# Fitting a minibinder to ribosomal protein eL31

The starting design is a 93-residue minibinder that lays a beta sheet against a mostly helical patch of its target, the large ribosomal subunit protein eL31 from Methanosarcinales. Every structure and outcome here is a computed prediction, untested by experiment.

Target sequence: MVEAGEEHVYIIPLRGVKFVPRWLRSKRAVKEVFKFLEQHTKTDKTQIRLDTAISEKIWERGSQKPPSKIRIRTMKFEDGMLEAELASE

Starting design: PEYVNYKGYDILLYEEDGKIKAYLELEENFIYVSIDGDDVVLAVVDNDTGDYDEYEFPLGEYRNVEYSDSVSDLDIELSIAMIELAMEYRRRQ

Structure prediction before any mutation:
């Protein structure tokens, strides 16, 4: 069941990773997704759920080659939770 | 790779792409140093936006960098320590 609420699509740049040790880049990219969503949705990270597909996309090519950007769809629920899933093209 | 504690800060020292590097994660930003021969690149990167201040200078001038007003005195101190630790790390390699 899909509840009525705010649905948004974000294209999140992950450009800060170039200054991070190569083996930590995908971990940093996941952190950047959380920070972006906290800032743009005004939702605390404890109330943000990232679908596993997001992490799988970021880690798809290992720890060193996250994508340069990631497209994410969010949906906010009545209890204040923000759920984020990978958006298709 | 090696972590060195400086005044409670865990500075990562490593080699990547033939360059000696240092990395420090802070609450609001992170600091990156890369030493390639005599060429030093220093970046102070905002954790939330990814915006950064980047400086390139000869290694011998590392104490004479003109920092942007946005770079705190603490970040300047940590940057200098990171460069010095990176030089020491290079000598041990």
């Amino acid at each position: 069941m899909v509840e009525a609420g705010e649905e948004h699509v974000y294209i999140i740049p992950l450009r800060g990773v170039k200054f991070v040790p190569r083996w930590l880049r995908s971990k940093r990219a996941v952190k950047e997704v959380f920070k972006f969503l906290e800032q743009h949705t005004k939702t605390d990270k404890t109330q943000i759920r990232l679908d596993t597909a997001i992490s799988e996309k970021i880690w798809e090519r290992g720890s060193q080659k996250p994508p340069s950007k990631i497209r994410i769809r969010t949906m906010k629920f009545e209890d204040g939770m923000l759920e984020a899933e990978l958006a298709s093209e | 790779p090696e972590y060195v504690n400086y005044k409670g800060y865990d500075i990562l020292l490593y080699e990547e792409d033939g360059k000696i590097k240092a990395y420090l994660e802070l609450e609001e930003n992170f600091i990156y140093v890369s030493i390639d021969g005599d060429d030093v690149v220093l970046a102070v990167v905002d954790n939330d936006t990814g915006d950064y201040d980047e400086y390139e200078f000869p290694l011998g001038e590392y104490r004479n960098v003109e920092y942007s007003d946005s770079v705190s005195d603490l970040d300047i101190e940590l940057s200098i320590a990171m460069i010095e630790l990176a030089m020491e790390y290079r000598r041990r390699q």

The middle of the interface is nonpolar. Binder Phe30, Tyr32, Ala43, Val45 and Tyr52 surround target Phe19, while binder Pro1, Leu12, Tyr14 and Tyr23 cover target Val20, Pro21 and Trp23. Around the rim, binder Asp17, Glu25 and Asp48 form salt bridges with target Arg22, Arg28 and Lys35, respectively.

Each round edits the best design so far, called the reference, and is compared with it.

## The rim and the patch around target Pro21

The first round changes aspartate 48 to threonine and threonine 49 to alanine, a pair predicted to be advantageous. In this binder loop, Asp48 pairs with target Lys35, whereas Thr48 only grazes Lys35 and Gln39. Position 49 has no lasting contact either way. The contacts do not explain the gain, and neither edit can claim it alone. Both enter the reference.

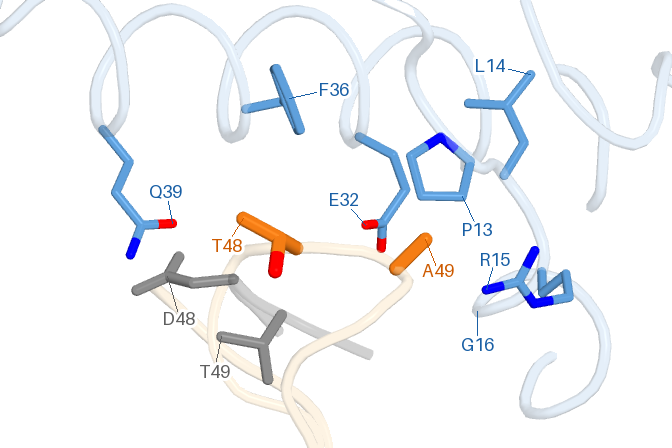
Aspartate 48 to threonine and threonine 49 to alanine, with old side chains in gray, new ones in orange, and target residues, including Leu14, Glu32 and Gln39, in blue. Here and below, any dashes link polar atoms that lie close in one sampled model; the discussion ignores those that don't recur across predictions.

Changing glutamate 16 to phenylalanine is predicted to be severely damaging. From the binder's second strand, Glu16 lies against target Arg22 and hydrogen bonds to its backbone. A phenyl ring cannot make that bond, which may be why the variant has no reliable placement on the target. Glutamate stays.

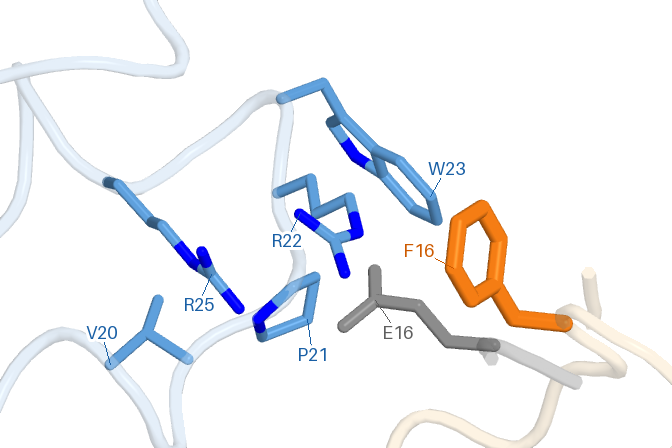
Glutamate 16 to phenylalanine, near target Pro21, Arg22 and Trp23.

On the same strand, leucine 12 to methionine is predicted to be tolerated, with no clear change. Leucine touches target Pro21, and the longer, flexible methionine reaches Trp23 too. The added contact brings no evident benefit, so the reference keeps leucine.

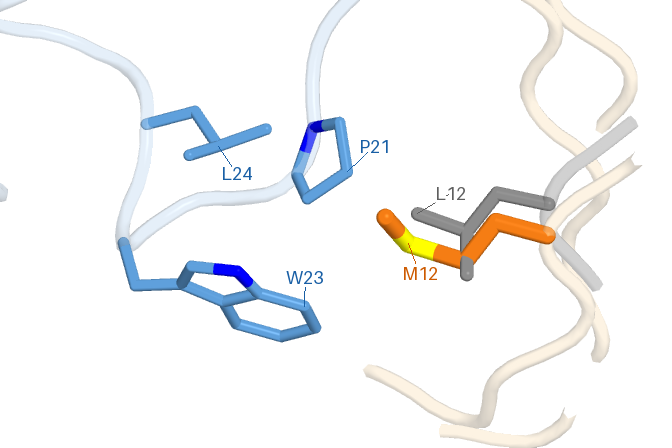
Leucine 12 to methionine, beside target Pro21, Trp23 and Leu24.

## The pocket for target Phe19

Together, glutamate 27 to glycine and tyrosine 32 to lysine are predicted to be strongly damaging. In the reference, loop residue Glu27 merely brushes target Lys35, while Tyr32 on the fourth strand rests on target Phe19. The variant's position is uncertain, and it is dropped. Replacing an aromatic pocket wall with a charge is a plausible cause, though glycine could also loosen the loop.

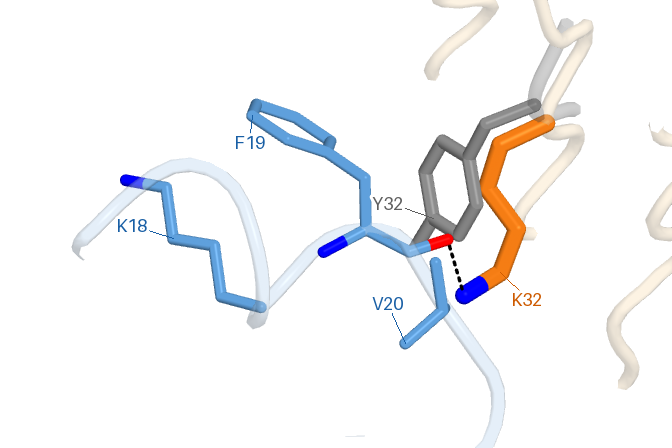
Tyrosine 32 to lysine, with target Lys18, Phe19 and Val20.

The next round combines valine 45 to tyrosine, asparagine 47 to histidine and glutamate 54 to tyrosine, and is predicted to be damaging. Beforehand, strand residues Val45 and Glu54 contact target Phe19, and loop residue Asn47 leans on target Lys35. No trustworthy arrangement emerges afterward. The added rings may crowd the pocket, but their effects cannot be separated, and none is kept.

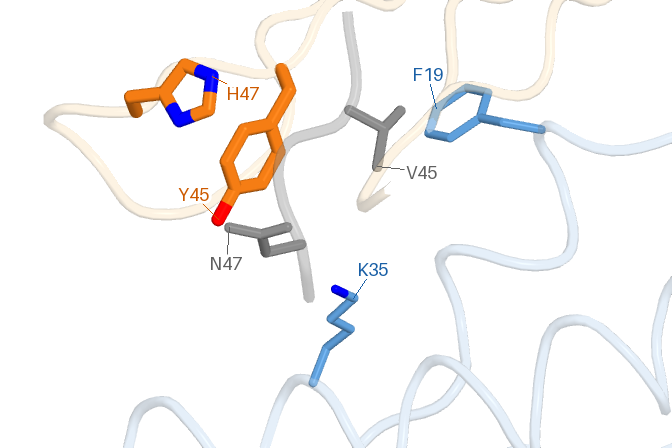
Asparagine 47 to histidine and valine 45 to tyrosine near target Phe19 and Lys35, with the variant overlaid on the earlier design's pose.

Valine 41 to glutamate with glutamate 54 to lysine is predicted to be tolerated, making little difference. On the fifth strand, Val41 has no persistent contact, and Glu41 just reaches target Phe19. Lys54 lies against that ring as glutamate does, suggesting that the carbon stem of either side chain can serve. The reference is unchanged.

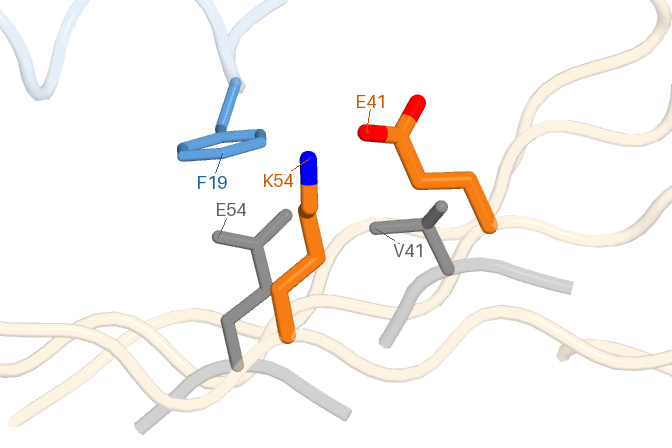
Glutamate 54 to lysine and valine 41 to glutamate, around target Phe19.

## The binder's loops and neighboring strands

Leucine 12 to methionine returns alongside aspartate 46 to asparagine and asparagine 47 to aspartate, and the set is predicted to be advantageous. Met12 again adds target Trp23 to its Pro21 contact. Position 46 has no stable contact before or after, position 47 trades target Lys35 for a light touch on Gln39, and binder Val45 leaves target Phe19. Since methionine alone is neutral, the gain probably involves the loop edits, alone or in concert with it. All three carry forward.

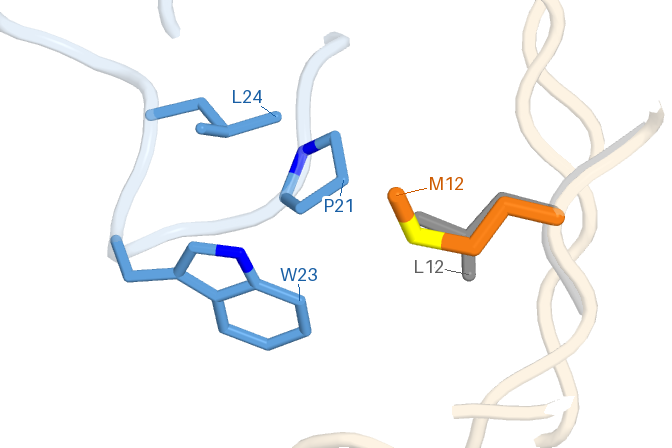
Leucine 12 to methionine, with target Pro21, Trp23 and Leu24.

A round of glutamate 28 to arginine, alanine 43 to valine and alanine 49 to isoleucine is predicted to be damaging. Binder Glu28 sits near the like-charged target Glu38 but pairs with target Lys45; arginine instead makes a backbone hydrogen bond with target Lys35. Position 49 moves from target Lys35 and Gln39 to Leu14 and Glu32. Val43 retains alanine's contact with target Phe19, while binder Glu54 loses its own. The larger side chains may reseat the binder less favorably, and all are discarded.

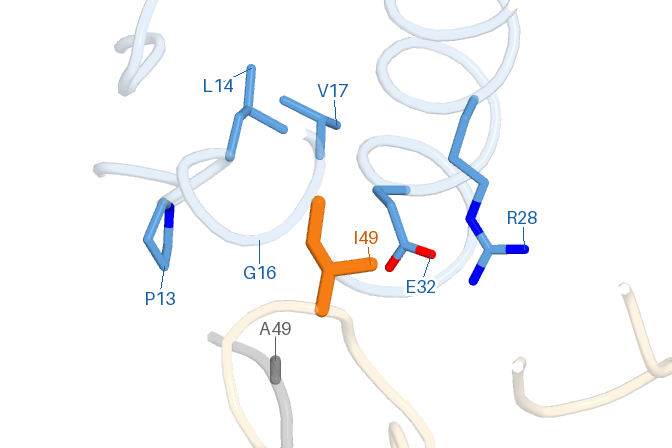
Alanine 49 to isoleucine near target Leu14 and Glu32, with the old binder overlaid on the new pose.

## Across the face of the sheet

Glutamate 25 to leucine, on the third strand, is predicted to be damaging and is not adopted. Glutamate bridges to target Arg28 and Lys31, whereas leucine hardly reaches Lys31. Binder Asp47 picks up a salt bridge to target Arg28, apparently too little to replace an acid placed between two positive charges.

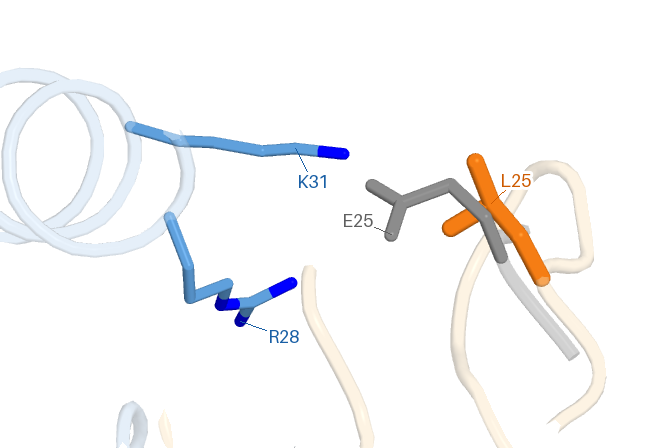
Glutamate 25 to leucine, facing target Arg28 and Lys31.

On the sixth strand, tyrosine 52 to tryptophan is predicted to be tolerated, leaving the design about level. The broader ring keeps tyrosine's contact with target Phe19 and adds Gly16, and binder Asn46 gains a backbone hydrogen bond with target Lys35. More contacts need not mean a better design, and the reference retains tyrosine.

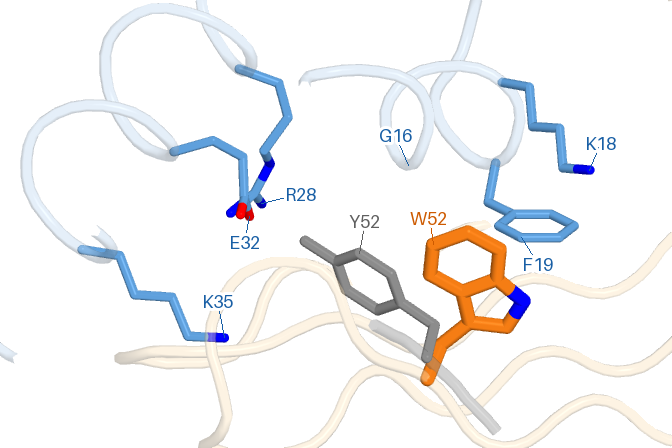
Tyrosine 52 to tryptophan, near target Gly16, Lys18 and Phe19.

Aspartate 10 to asparagine is predicted to be neutral. Neither side chain makes sustained contact with the target from this second-strand position, which probably explains why removing the charge matters so little. The edit is set aside.

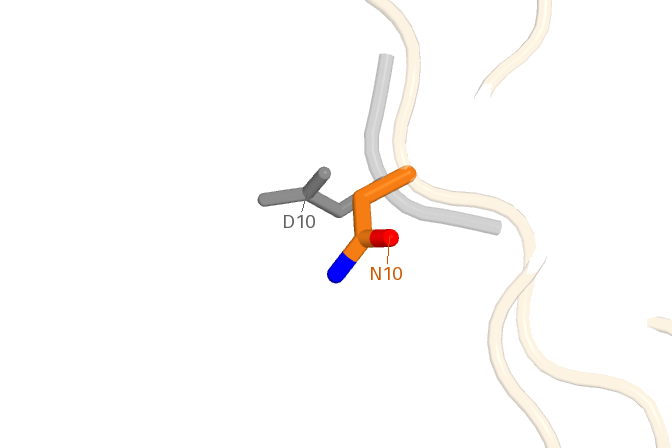
Aspartate 10 to asparagine, with no target residue close enough to draw.

For aspartate 17 to histidine, the predicted effect is damaging. This loop aspartate forms a salt bridge with target Arg22, which the largely uncharged histidine only skims. Binder Glu16 takes over the bridge but loses its bond to the Arg22 backbone, and binder Met12 loses target Trp23. New backbone hydrogen bonds between binder Glu28 and Asn46 and target Lys35 seem not to compensate. Aspartate remains.

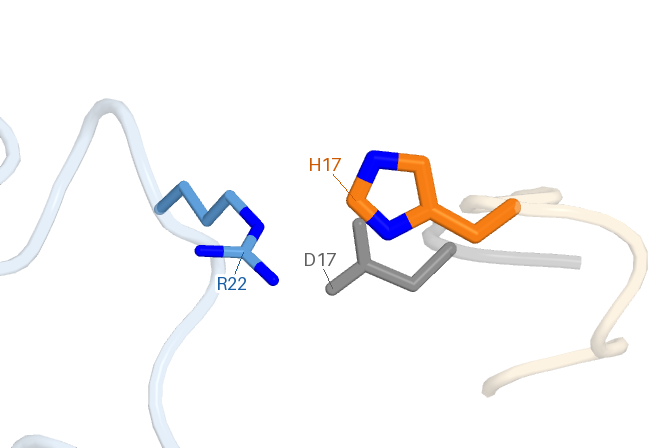
Aspartate 17 to histidine, beside target Arg22.

Pairing phenylalanine 30 to glutamate with glutamate 54 to methionine is predicted to be damaging. Phe30, on the fourth strand, covers target Phe19, Val20 and Arg28. Glutamate abandons the first two and forms salt bridges with target Arg28 and Lys31, while binder Glu25 loses its bridge to Arg28. Met54 preserves contact with target Phe19, and binder Val45 regains it. The lost aromatic cover is the likelier cause, although this round cannot isolate it. Neither edit is kept.

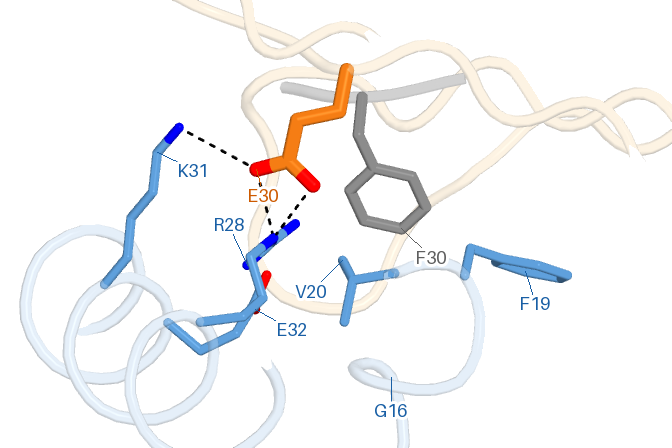
Phenylalanine 30 to glutamate, among target Phe19, Val20, Arg28 and Lys31.

## The surface around target Gly16 and the charged rim

Threonine 48 to leucine is predicted to be advantageous. Where threonine only brushes target Gln39, the binder shifts and leucine nestles against target Leu14, Gly16, Val17, Arg28 and Glu32. Its main chain hydrogen bonds to those of target Arg15 and Gly16, with another backbone hydrogen bond involving Glu32. Binder Val45 returns to target Phe19, and binder Glu28 and Asn46 gain backbone hydrogen bonds with target Lys35, as Glu28 moves clear of target Glu38. The larger nonpolar side chain appears to anchor the loop where its backbone can pair. Leu48 joins the reference.

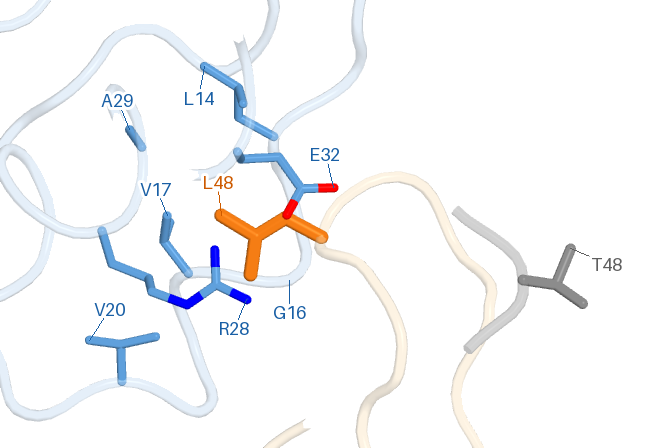
Threonine 48 to leucine near target Leu14, Gly16, Val17, Arg28 and Glu32, with the old binder overlaid on the new pose.

Glutamate 16 to leucine is predicted to be severely damaging and is rejected. Leucine still lies against target Arg22 but cannot hydrogen bond to its backbone. With phenylalanine also faring very poorly here, the position seems to need glutamate's polar tip as well as its packing.

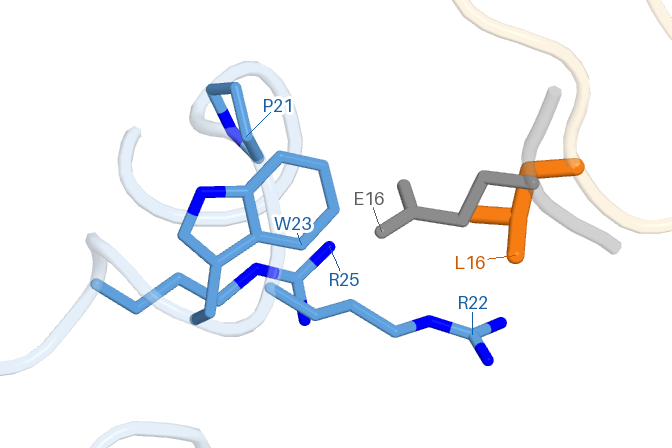
Glutamate 16 to leucine, near target Pro21, Arg22 and Trp23.

Shortening glutamate 25 to aspartate is predicted to be tolerated, with no appreciable change. The salt bridge to target Lys31 survives, though the one to Arg28 goes. Set beside the leucine result at position 25, this suggests that charge matters more than reach. The reference keeps glutamate.

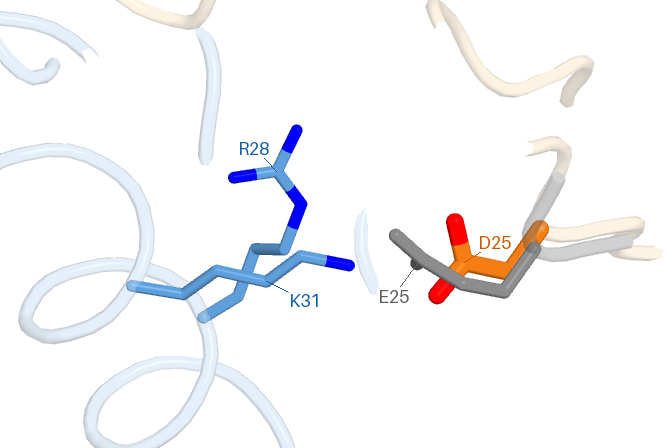
Glutamate 25 to aspartate, facing target Arg28 and Lys31.

Tried on the present reference, tyrosine 52 to tryptophan is predicted to be advantageous and is adopted. Tyrosine contacts target Phe19, while tryptophan spans Arg15, Gly16 and Phe19. Binder Leu48 is the only sequence difference from the earlier, neutral attempt, so the shift it brings probably puts target Arg15 within the ring's reach. An edit's value can depend on its neighbors.

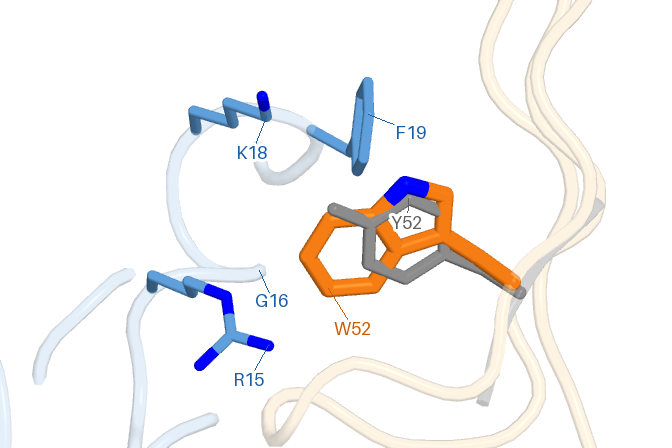
Tyrosine 52 to tryptophan, with target Arg15, Gly16, Lys18 and Phe19.

## The whole interface

The best design overall carries Met12, Asn46, Asp47, Leu48, Ala49 and Trp52, and is predicted to be far better than the start.

Final design: PEYVNYKGYDIMLYEEDGKIKAYLELEENFIYVSIDGDDVVLAVVNDLAGDWDEYEFPLGEYRNVEYSDSVSDLDIELSIAMIELAMEYRRRQ

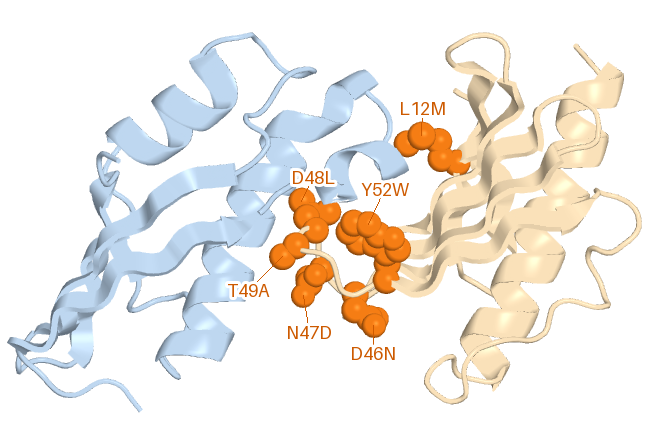
The final complex, with the target in pale blue, the binder in pale orange and side chains that differ from the start as orange spheres.

The predictions favor a binder that encloses target Phe19 with aromatic side chains at positions 30, 32 and 52. They favor a nonpolar anchor, leucine, at binder position 48 against target Leu14 and Val17, and tryptophan at 52 once that anchor is present. Beside target Pro21, either leucine or methionine suits binder position 12.

At the positively charged rim, they favor acids: binder Glu16 for the backbone of target Arg22, Asp17 for its side chain, and glutamate or aspartate at 25 for target Lys31. The clearest edits to avoid are nonpolar replacements at binder positions 16 and 25 and loss of the acid at 17. Charges at 30 or 32 and extra bulk at 43 or 45 also look unfavorable, though that evidence comes only from combined edits.